# Designing a minibinder against Cgl2188

The target is the probable endopeptidase Cgl2188 from Corynebacterium glutamicum.

Target sequence: AEVVVPGTGISVDIAGIETTPGLNNVPGIDQWIPSLSSQAAPTAYAAVIDAPAAQAAPAASTGQAIVDAARTKIGSPYGWGATGPNAFDCSGLTSWAYSQVGKSIPRTSQAQAAQGTPVAYSDLQAGDIVAFYSGATHVGIYSGHGTVIHALNSSTPLSEHSLDYMPFHSAVRF

Starting binder sequence: SRYREMKRLFNDLFIRFDREFERALRRGDLKRMARIFKDHFIEIVDIYRSFLAEDPNDEEIEDLFIEGMGHFLDLFHLYVMRYLRAQ

Structure prediction before any mutation:
Amino acid sequence: AEVVVPGTGISVDIAGIETTPGLNNVPGIDQWIPSLSSQAAPTAYAAVIDAPAAQAAPAASTGQAIVDAARTKIGSPYGWGATGPNAFDCSGLTSWAYSQVGKSIPRTSQAQAAQGTPVAYSDLQAGDIVAFYSGATHVGIYSGHGTVIHALNSSTPLSEHSLDYMPFHSAVRF
Amino acid sequence: SRYREMKRLFNDLFIRFDREFERALRRGDLKRMARIFKDHFIEIVDIYRSFLAEDPNDEEIEDLFIEGMGHFLDLFHLYVMRYLRAQ
Repeated sequence: AEVVVPGTGISVDIAGIETTPGLNNVPGIDQWIPSLSSQAAPTAYAAVIDAPAAQAAPAASTGQAIVDAARTKIGSPYGWGATGPNAFDCSGLTSWAYSQVGKSIPRTSQAQAAQGTPVAYSDLQAGDIVAFYSGATHVGIYSGHGTVIHALNSSTPLSEHSLDYMPFHSAVRF
Repeated sequence: SRYREMKRLFNDLFIRFDREFERALRRGDLKRMARIFKDHFIEIVDIYRSFLAEDPNDEEIEDLFIEGMGHFLDLFHLYVMRYLRAQ
């Protein structure tokens, strides 16, 4: 099948890739492999936003404590699949930071984005989890000041970037 | 465990991808960027199929694949879009 890089005009042909079991479940894959769109499962982001569970309202100091924990790890190496204390992937950092204030959140970025209480962009507060990309495939911790602390890739130590560094998808509060 | 081994193989792959792609970015070599993308896409799928063959219904293996492929696609898109916008 043809694989296209969205928005770029770049494409490659990868014979037989479309027969890979579970490929349809990769969030946003239909934008990369258009031939899958007629066969794709519904995206996870068409979820029902009917989550009546009351959000435990963290004290403002709890959100800042999460940010403070994450800041202690700036400069740490990235490790895909890692949850700290010495290396992190994106959702490993968020789950680790929350664990430092006694909160357990889901391990994966998609689960975090789906299970937290939705937060509007204008209502972002320190400690909120911000999800990026159409598949909510990357997450970070909102600093309270227009930046996100996150674990991006193997060549970039954990760092803080502008909220606009990556395409915003959604935000949640636990 | 087999899950730890799959995670290790993906982590090693992502390290190699970042290094190879950084070199292609410095050269502005779009043809090489596309080749690197294709080769690593195929390798992710090959690793996944090898673990899936041992137990075709293992949901944790599929979850690792979904997460790893999503990560790969996000990184490639970020890198290539930043390159193209800087031109």

All structures and binding outcomes here are computed predictions, not laboratory measurements.

## The target's S11 strand and W80 loop

Mutant 1 applies K7→A + A34→K + E67→D to the starting binder, our initial reference. K7 lies against target W80, A34 grazes target I10 and V12, and E67 rests on target T108. The combination is predicted to be neutral and is not kept. K34 hydrogen-bonds to the backbone of target S11, while the shorter A7 and D67 hardly reach the target, so gains and losses may cancel.

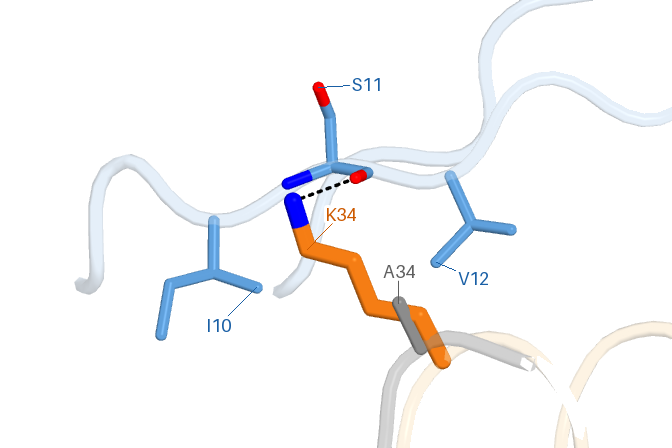
Binder A34→K beside target I10, S11 and V12, with the old side chain gray, the new one orange and target residues blue. Only one of the repeated predictions is pictured each time, with dashes for its possible hydrogen bonds; the discussion ignores those that don't recur across predictions.

Mutant 2 is F14→Y + Y48→V + E67→L. F14 contacts target W80, E67 meets target T108, and Y48 covers target T20 and P21, hydrogen-bonding to the proline's backbone. Predicted binding is much weaker. Y14 and L67 both touch target W80, but V48 only brushes target T20. Losing the tyrosine's reach is one plausible cost.

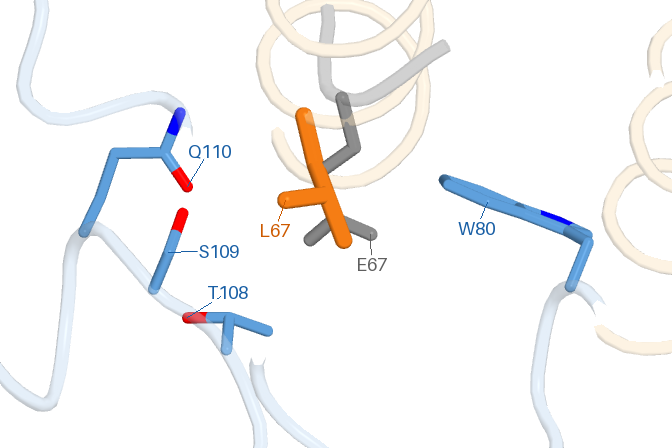
Binder E67→L near target W80 and T108.

## Around target T137 and N153

Mutant 3 is A34→L + D74→N + L75→D. A34 has little contact, D74 touches target Y133 and hydrogen-bonds to target T137, and L75 sits against target L152 and N153. Predicted affinity is higher, and this becomes the reference. L34 reaches target I10. On binder helix 3, N74 adds a hydrogen bond to the backbone of target T137, and D75 forms one with target N153. Asparagine can donate hydrogen bonds where aspartate only accepts, so both positions may now suit their polar partners better, although no change is tested alone.

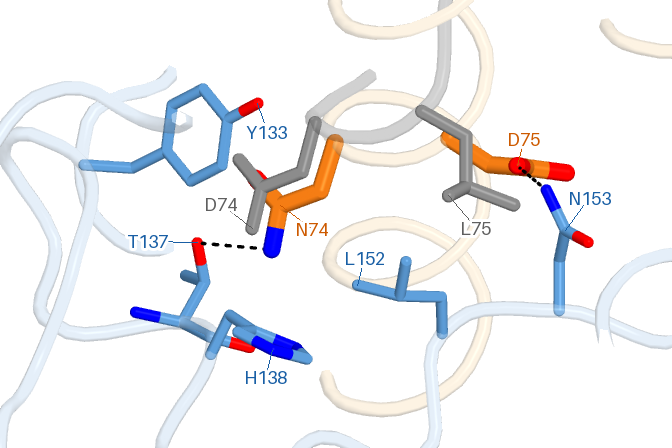
Binder D74→N + L75→D among target Y133, T137, L152 and N153.

Mutant 4 is L73→I + N74→S + H77→F. L73 touches target W32, N74 bonds to target T137, and H77 contacts target W32 and Y133 while bonding to the backbone of target P6. It scores below the reference. I73 retains its contact and F77 packs broadly, but the backbone hydrogen bonds from positions 74 and 77 disappear. Extra nonpolar contact apparently does not repay them.

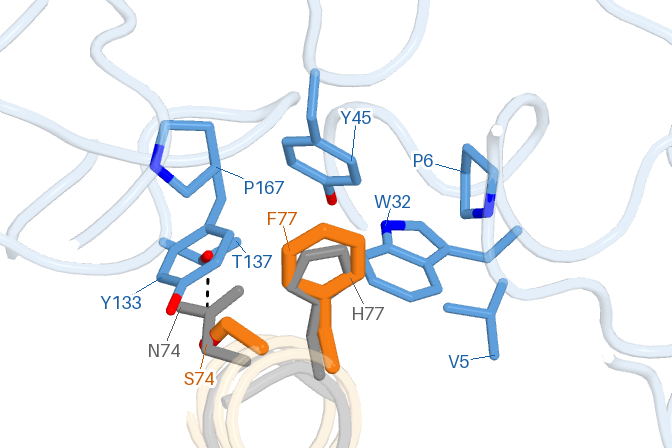
Binder H77→F + N74→S with target P6, W32, Y133 and T137.

Mutant 5, K31→R + D75→L, replaces a lysine with no lasting target contact and the aspartate bonded to target N153. Predicted affinity is far lower. R31 also stays off the target, while L75 touches target N153 but cannot hydrogen-bond through its side chain. Position 75 is thus the likelier cause.

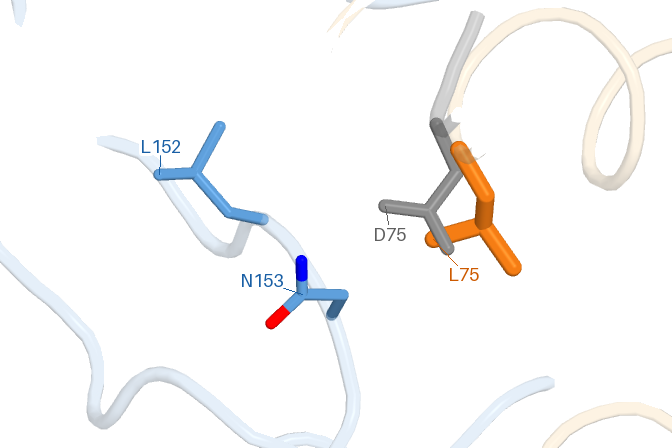
Binder D75→L next to target L152 and N153.

Mutant 6 is Y48→L + F65→A + H71→Y. Y48 lies on target T20 and P21, F65 on target T20 and L23, and H71 on target W80 and Y78, with a hydrogen bond to the latter. The set is predicted to be strongly deleterious. L48 and A65 lose nearly all contact, and Y71 packs without the hydrogen bond. Stripping both aromatic rings from around target T20 probably matters.

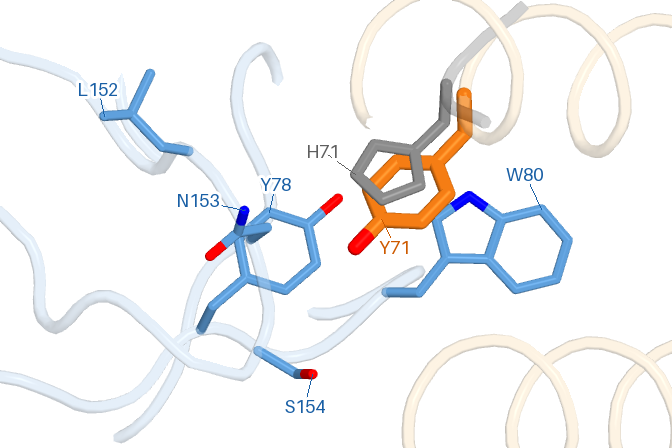
Binder H71→Y beside target Y78 and W80.

Mutant 7 is K7→A + K31→R + G70→A. K7 leans on target W80, K31 has no steady partner, and G70 skims target V26 and T137. Predicted binding is weaker. The new methyl of A70 meets target T137, but A7 largely leaves target W80, and binder R49 loses its bond to the backbone of target T19. These losses may outweigh the added packing.

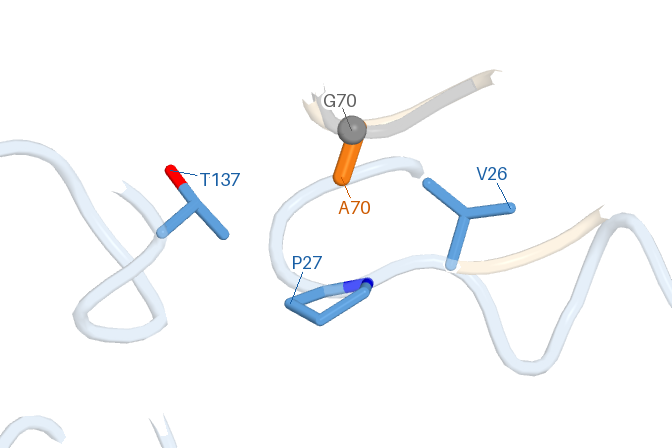
Binder G70→A near target V26, P27 and T137.

Mutant 8 is K7→A + E67→D + D75→L. K7 contacts target W80, E67 only grazes target W80 and T108, and D75 bonds to target N153. It scores far below the reference. A7 and D67 make faint contact, and L75 again lacks the hydrogen bond. Since the other two changes appear in neutral mutant 1, this strengthens the case for aspartate at 75.

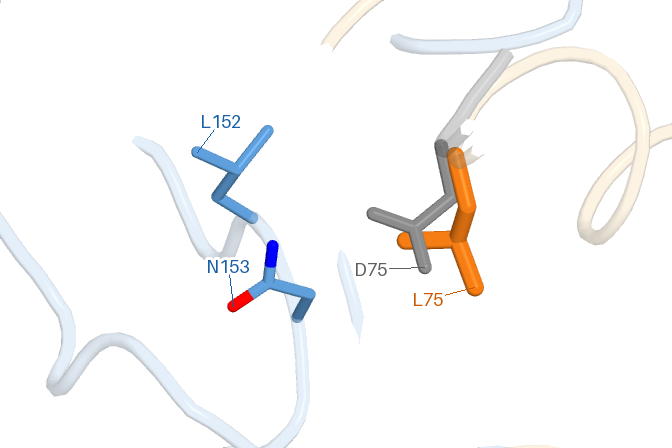
Binder D75→L with target L152 and N153.

## The target aromatics W32, Y78 and W80

Mutant 9 is L34→S + M69→I + H71→I. L34 touches target I10, M69 touches target V26, and H71 engages target Y78 and W80. Predicted affinity is lower. I69 preserves its contact, but S34 gives up target I10 and I71 gives up target Y78, hydrogen bond included. Either loss could contribute.

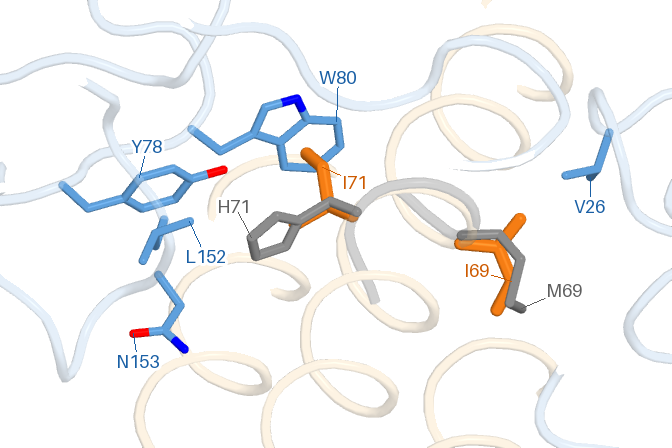
Binder H71→I + M69→I near target V26, Y78 and W80.

Mutant 10 is V45→L + E67→V + L73→W. V45 rests on target T20, E67 makes only glancing contact, and L73 rests on target W32. Predicted binding is much weaker. All three new residues touch more of the target, with W73 spreading over target V26, G28, I29, W32 and I33. Its bulky ring may disturb the surrounding fit, as binder F41 loses target I17 and binder Y48 stops packing against target P21.

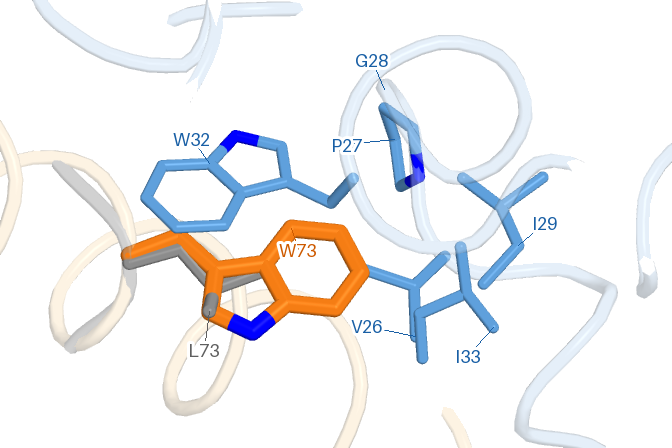
Binder L73→W among target V26, I29, W32 and I33.

Mutant 11 is K31→R + L34→K + E67→D. K31 is off the interface, L34 meets target I10, and E67 brushes target W80 and T108. It scores slightly above the reference and replaces it. R31 remains free, K34 bonds to the backbone of target S11 and lies along target V12, and D67 hydrogen-bonds to target W80. These bonds may supply the gain, perhaps tempered by repulsion between D67 and nearby target D89.

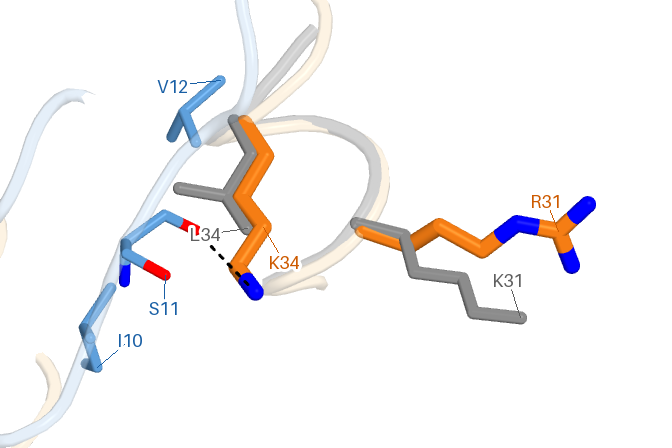
Binder L34→K + K31→R with target I10, S11 and V12.

Mutant 12, K34→L + H71→R, alters the residues hydrogen-bonded to target S11 and Y78. Predicted affinity is far lower. L34 trades its bond for contact with target I10. R71 bonds to target Y78 and S91 and forms a salt bridge with target D89, but also approaches positively charged target R107. Because the previous reference tolerates L34, the likelier problem is fitting a long cation beside another, despite the salt bridge.

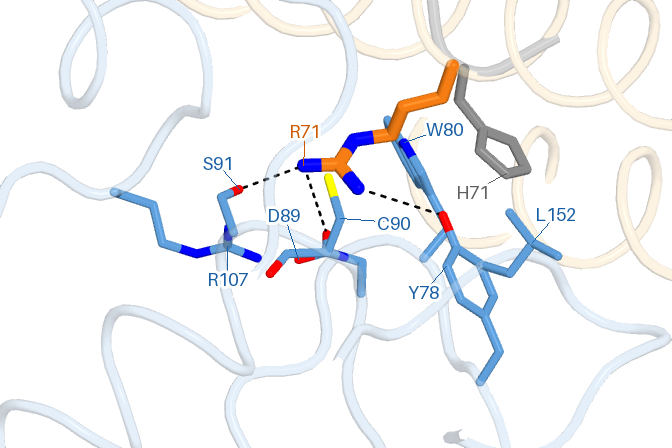
Binder H71→R among target Y78, W80, D89, S91 and R107.

## The middle of binder helix 3 and the target's T19–P21 segment

Mutant 13 is F21→Q + G70→A. F21 has no stable target contact, and G70 scarcely reaches target V26. The pair is predicted to be beneficial and is carried forward in the new reference. A70 fits against target T137, while Q21 stays off the target. Alanine may fill a small gap and steady the helix, but it also appears in the lower-scoring mutant 7, so context or an indirect effect of Q21 may matter.

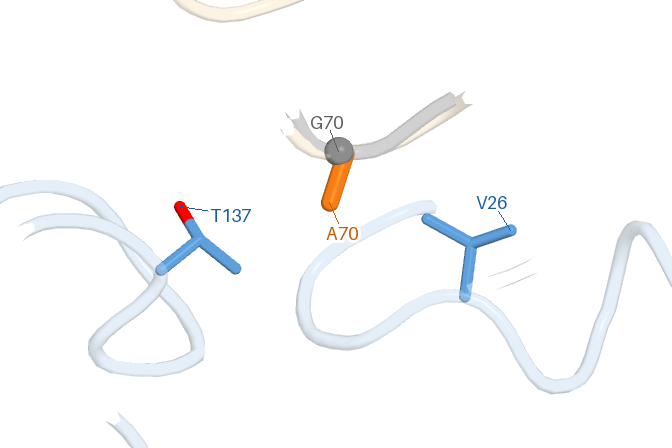
Binder G70→A beside target V26 and T137.

Mutant 14 is V45→T + L73→V + N74→L. V45 contacts target T20, L73 contacts target W32, and N74 bonds to the side chain and backbone of target T137. Predicted binding is weaker. T45 and V73 keep their partners, whereas L74 lies against target Y133, T137 and H138 without hydrogen bonds. This suggests that position 74 needs a polar group.

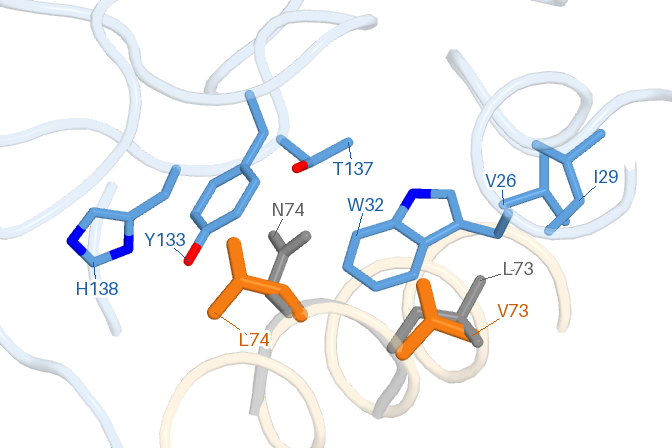
Binder N74→L + L73→V with target W32, Y133, T137 and H138.

Mutant 15 is Y48→V + R49→L. In this reference Y48 rests only on target T20, and R49 hydrogen-bonds to target T19. Predicted affinity is slightly lower. V48 hardly reaches the target, and L49 exchanges the hydrogen bonds for contact with target P21. That contact, and Y48 having less to lose, may explain a milder result than in mutant 2.

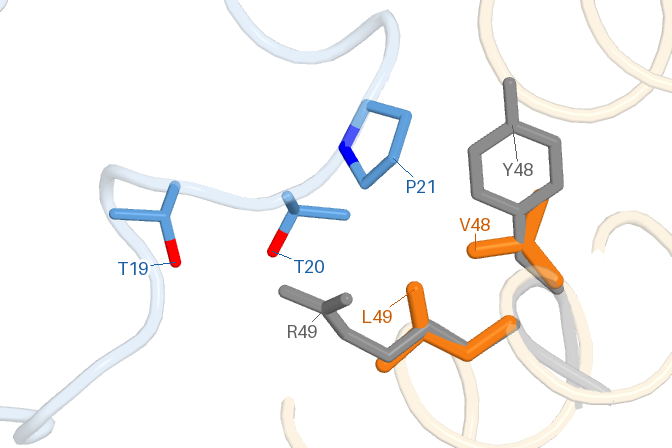
Binder R49→L + Y48→V along target T19, T20 and P21.

## From target W80 to H138

Mutant 16 is N11→S + D46→R + H71→Y. N11 grazes target W80, D46 has no regular partner, and H71 contacts target W80 and bonds to target Y78. It scores level with the reference and is not adopted. S11 and R46 add no contact, and Y71 touches both target rings without the hydrogen bond. That bond seems dispensable here, which points to positions 48 and 65 as the trouble in mutant 6.

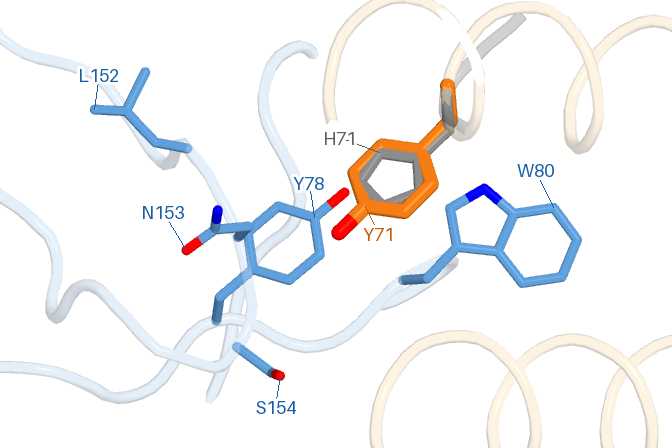
Binder H71→Y near target Y78, W80 and N153.

Mutant 17 is K7→W + F10→R + L73→W. K7 touches target W80 and G81, F10 touches target W80, and L73 touches target W32. The combination is predicted to be strongly deleterious. W7 stays on target W80, R10 nearly loses it, and W73 extends to target V3 and I29. Lost aromatic packing at 10 and excess bulk at 73 are both plausible causes.

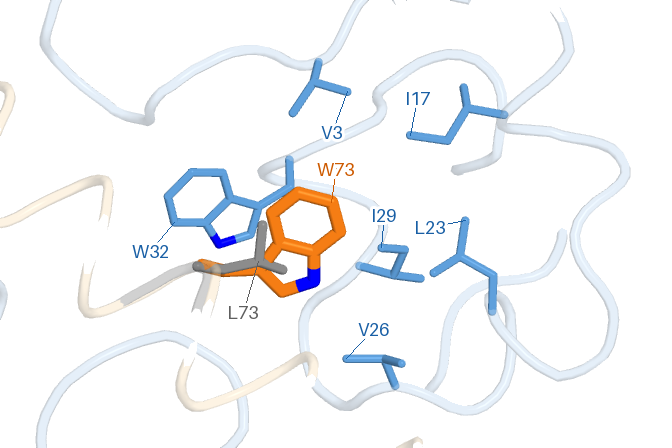
Binder L73→W among target V3, I29 and W32.

Mutant 18, D67→L + N74→M, replaces the residues hydrogen-bonded to target W80 and T137. Predicted affinity is lower. L67 shifts to target T108, and M74 lies against target Y133 and H138. Neither side chain restores the hydrogen bonds, again suggesting that nonpolar contact is a poor substitute here.

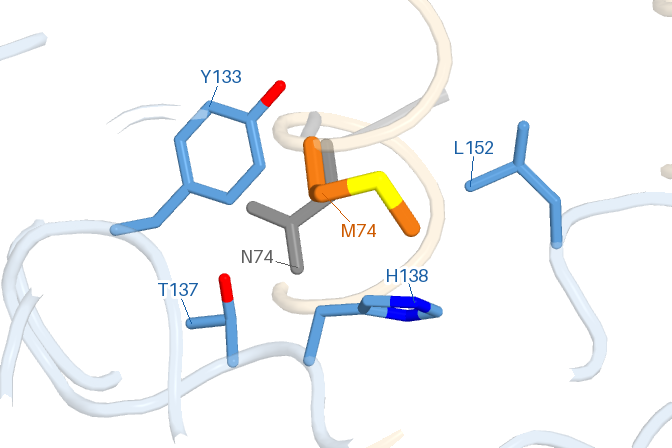
Binder N74→M beside target Y133, T137 and H138.

Mutant 19 is F41→N + H71→S + N74→Y. F41 covers target I14 and I17, H71 engages target Y78 and W80, and N74 bonds to target T137. Predicted binding is about unchanged, and the reference stands. N41 keeps only target I14, S71 hydrogen-bonds to target W80, and Y74 bonds to target H138 and the backbone of target L152. The new polar contacts may offset those lost.

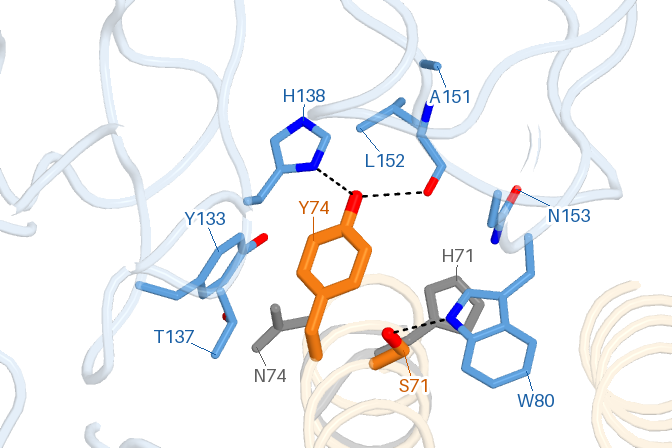
Binder N74→Y + H71→S with target W80, Y133, H138 and L152.

## The whole interface

The best design is mutant 13, which scores far above the start and has a confidently predicted interface. It carries F21→Q + K31→R + A34→K + E67→D + G70→A + D74→N + L75→D.

Final binder sequence: SRYREMKRLFNDLFIRFDREQERALRRGDLRRMKRIFKDHFIEIVDIYRSFLAEDPNDEEIEDLFIDGMAHFLNDFHLYVMRYLRAQ

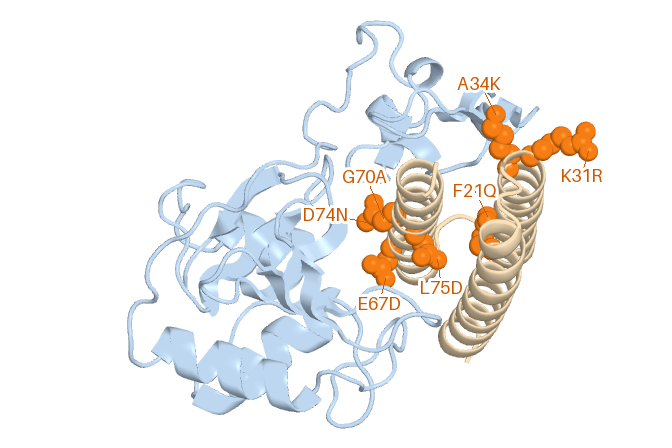
The final complex, with the target pale blue, the binder pale orange and side chains that differ from the start as orange spheres.

Because every mutant combines changes, preferences at single positions are inferences. The predictions favor keeping a broad nonpolar face: binder F10 and F14, flanked by K7, on target W80; binder F37, F41 and I42 around target I14; binder Y48 and F65 around target T20; and binder L73 on target W32.

Alongside that face, they favor matched hydrogen-bond partners. The best supported is aspartate at binder 75, facing target N153. Others are asparagine at 74 for target T137, histidine at 77 for the backbone of target P6 and, more tentatively, lysine at 34 for target S11 and aspartate at 67 for target W80. Alanine at 70 is favored together with glutamine at 21, and histidine at 71 can give way to tyrosine or serine in some combinations.

In the binder, the predictions disfavor leucine at 75, nonpolar side chains at 74, tryptophan at 73, arginine at 71, and removal of the aromatic rings at 10, 48 and 65. They reward side chains of suitable size and polarity over those that simply touch more of the target.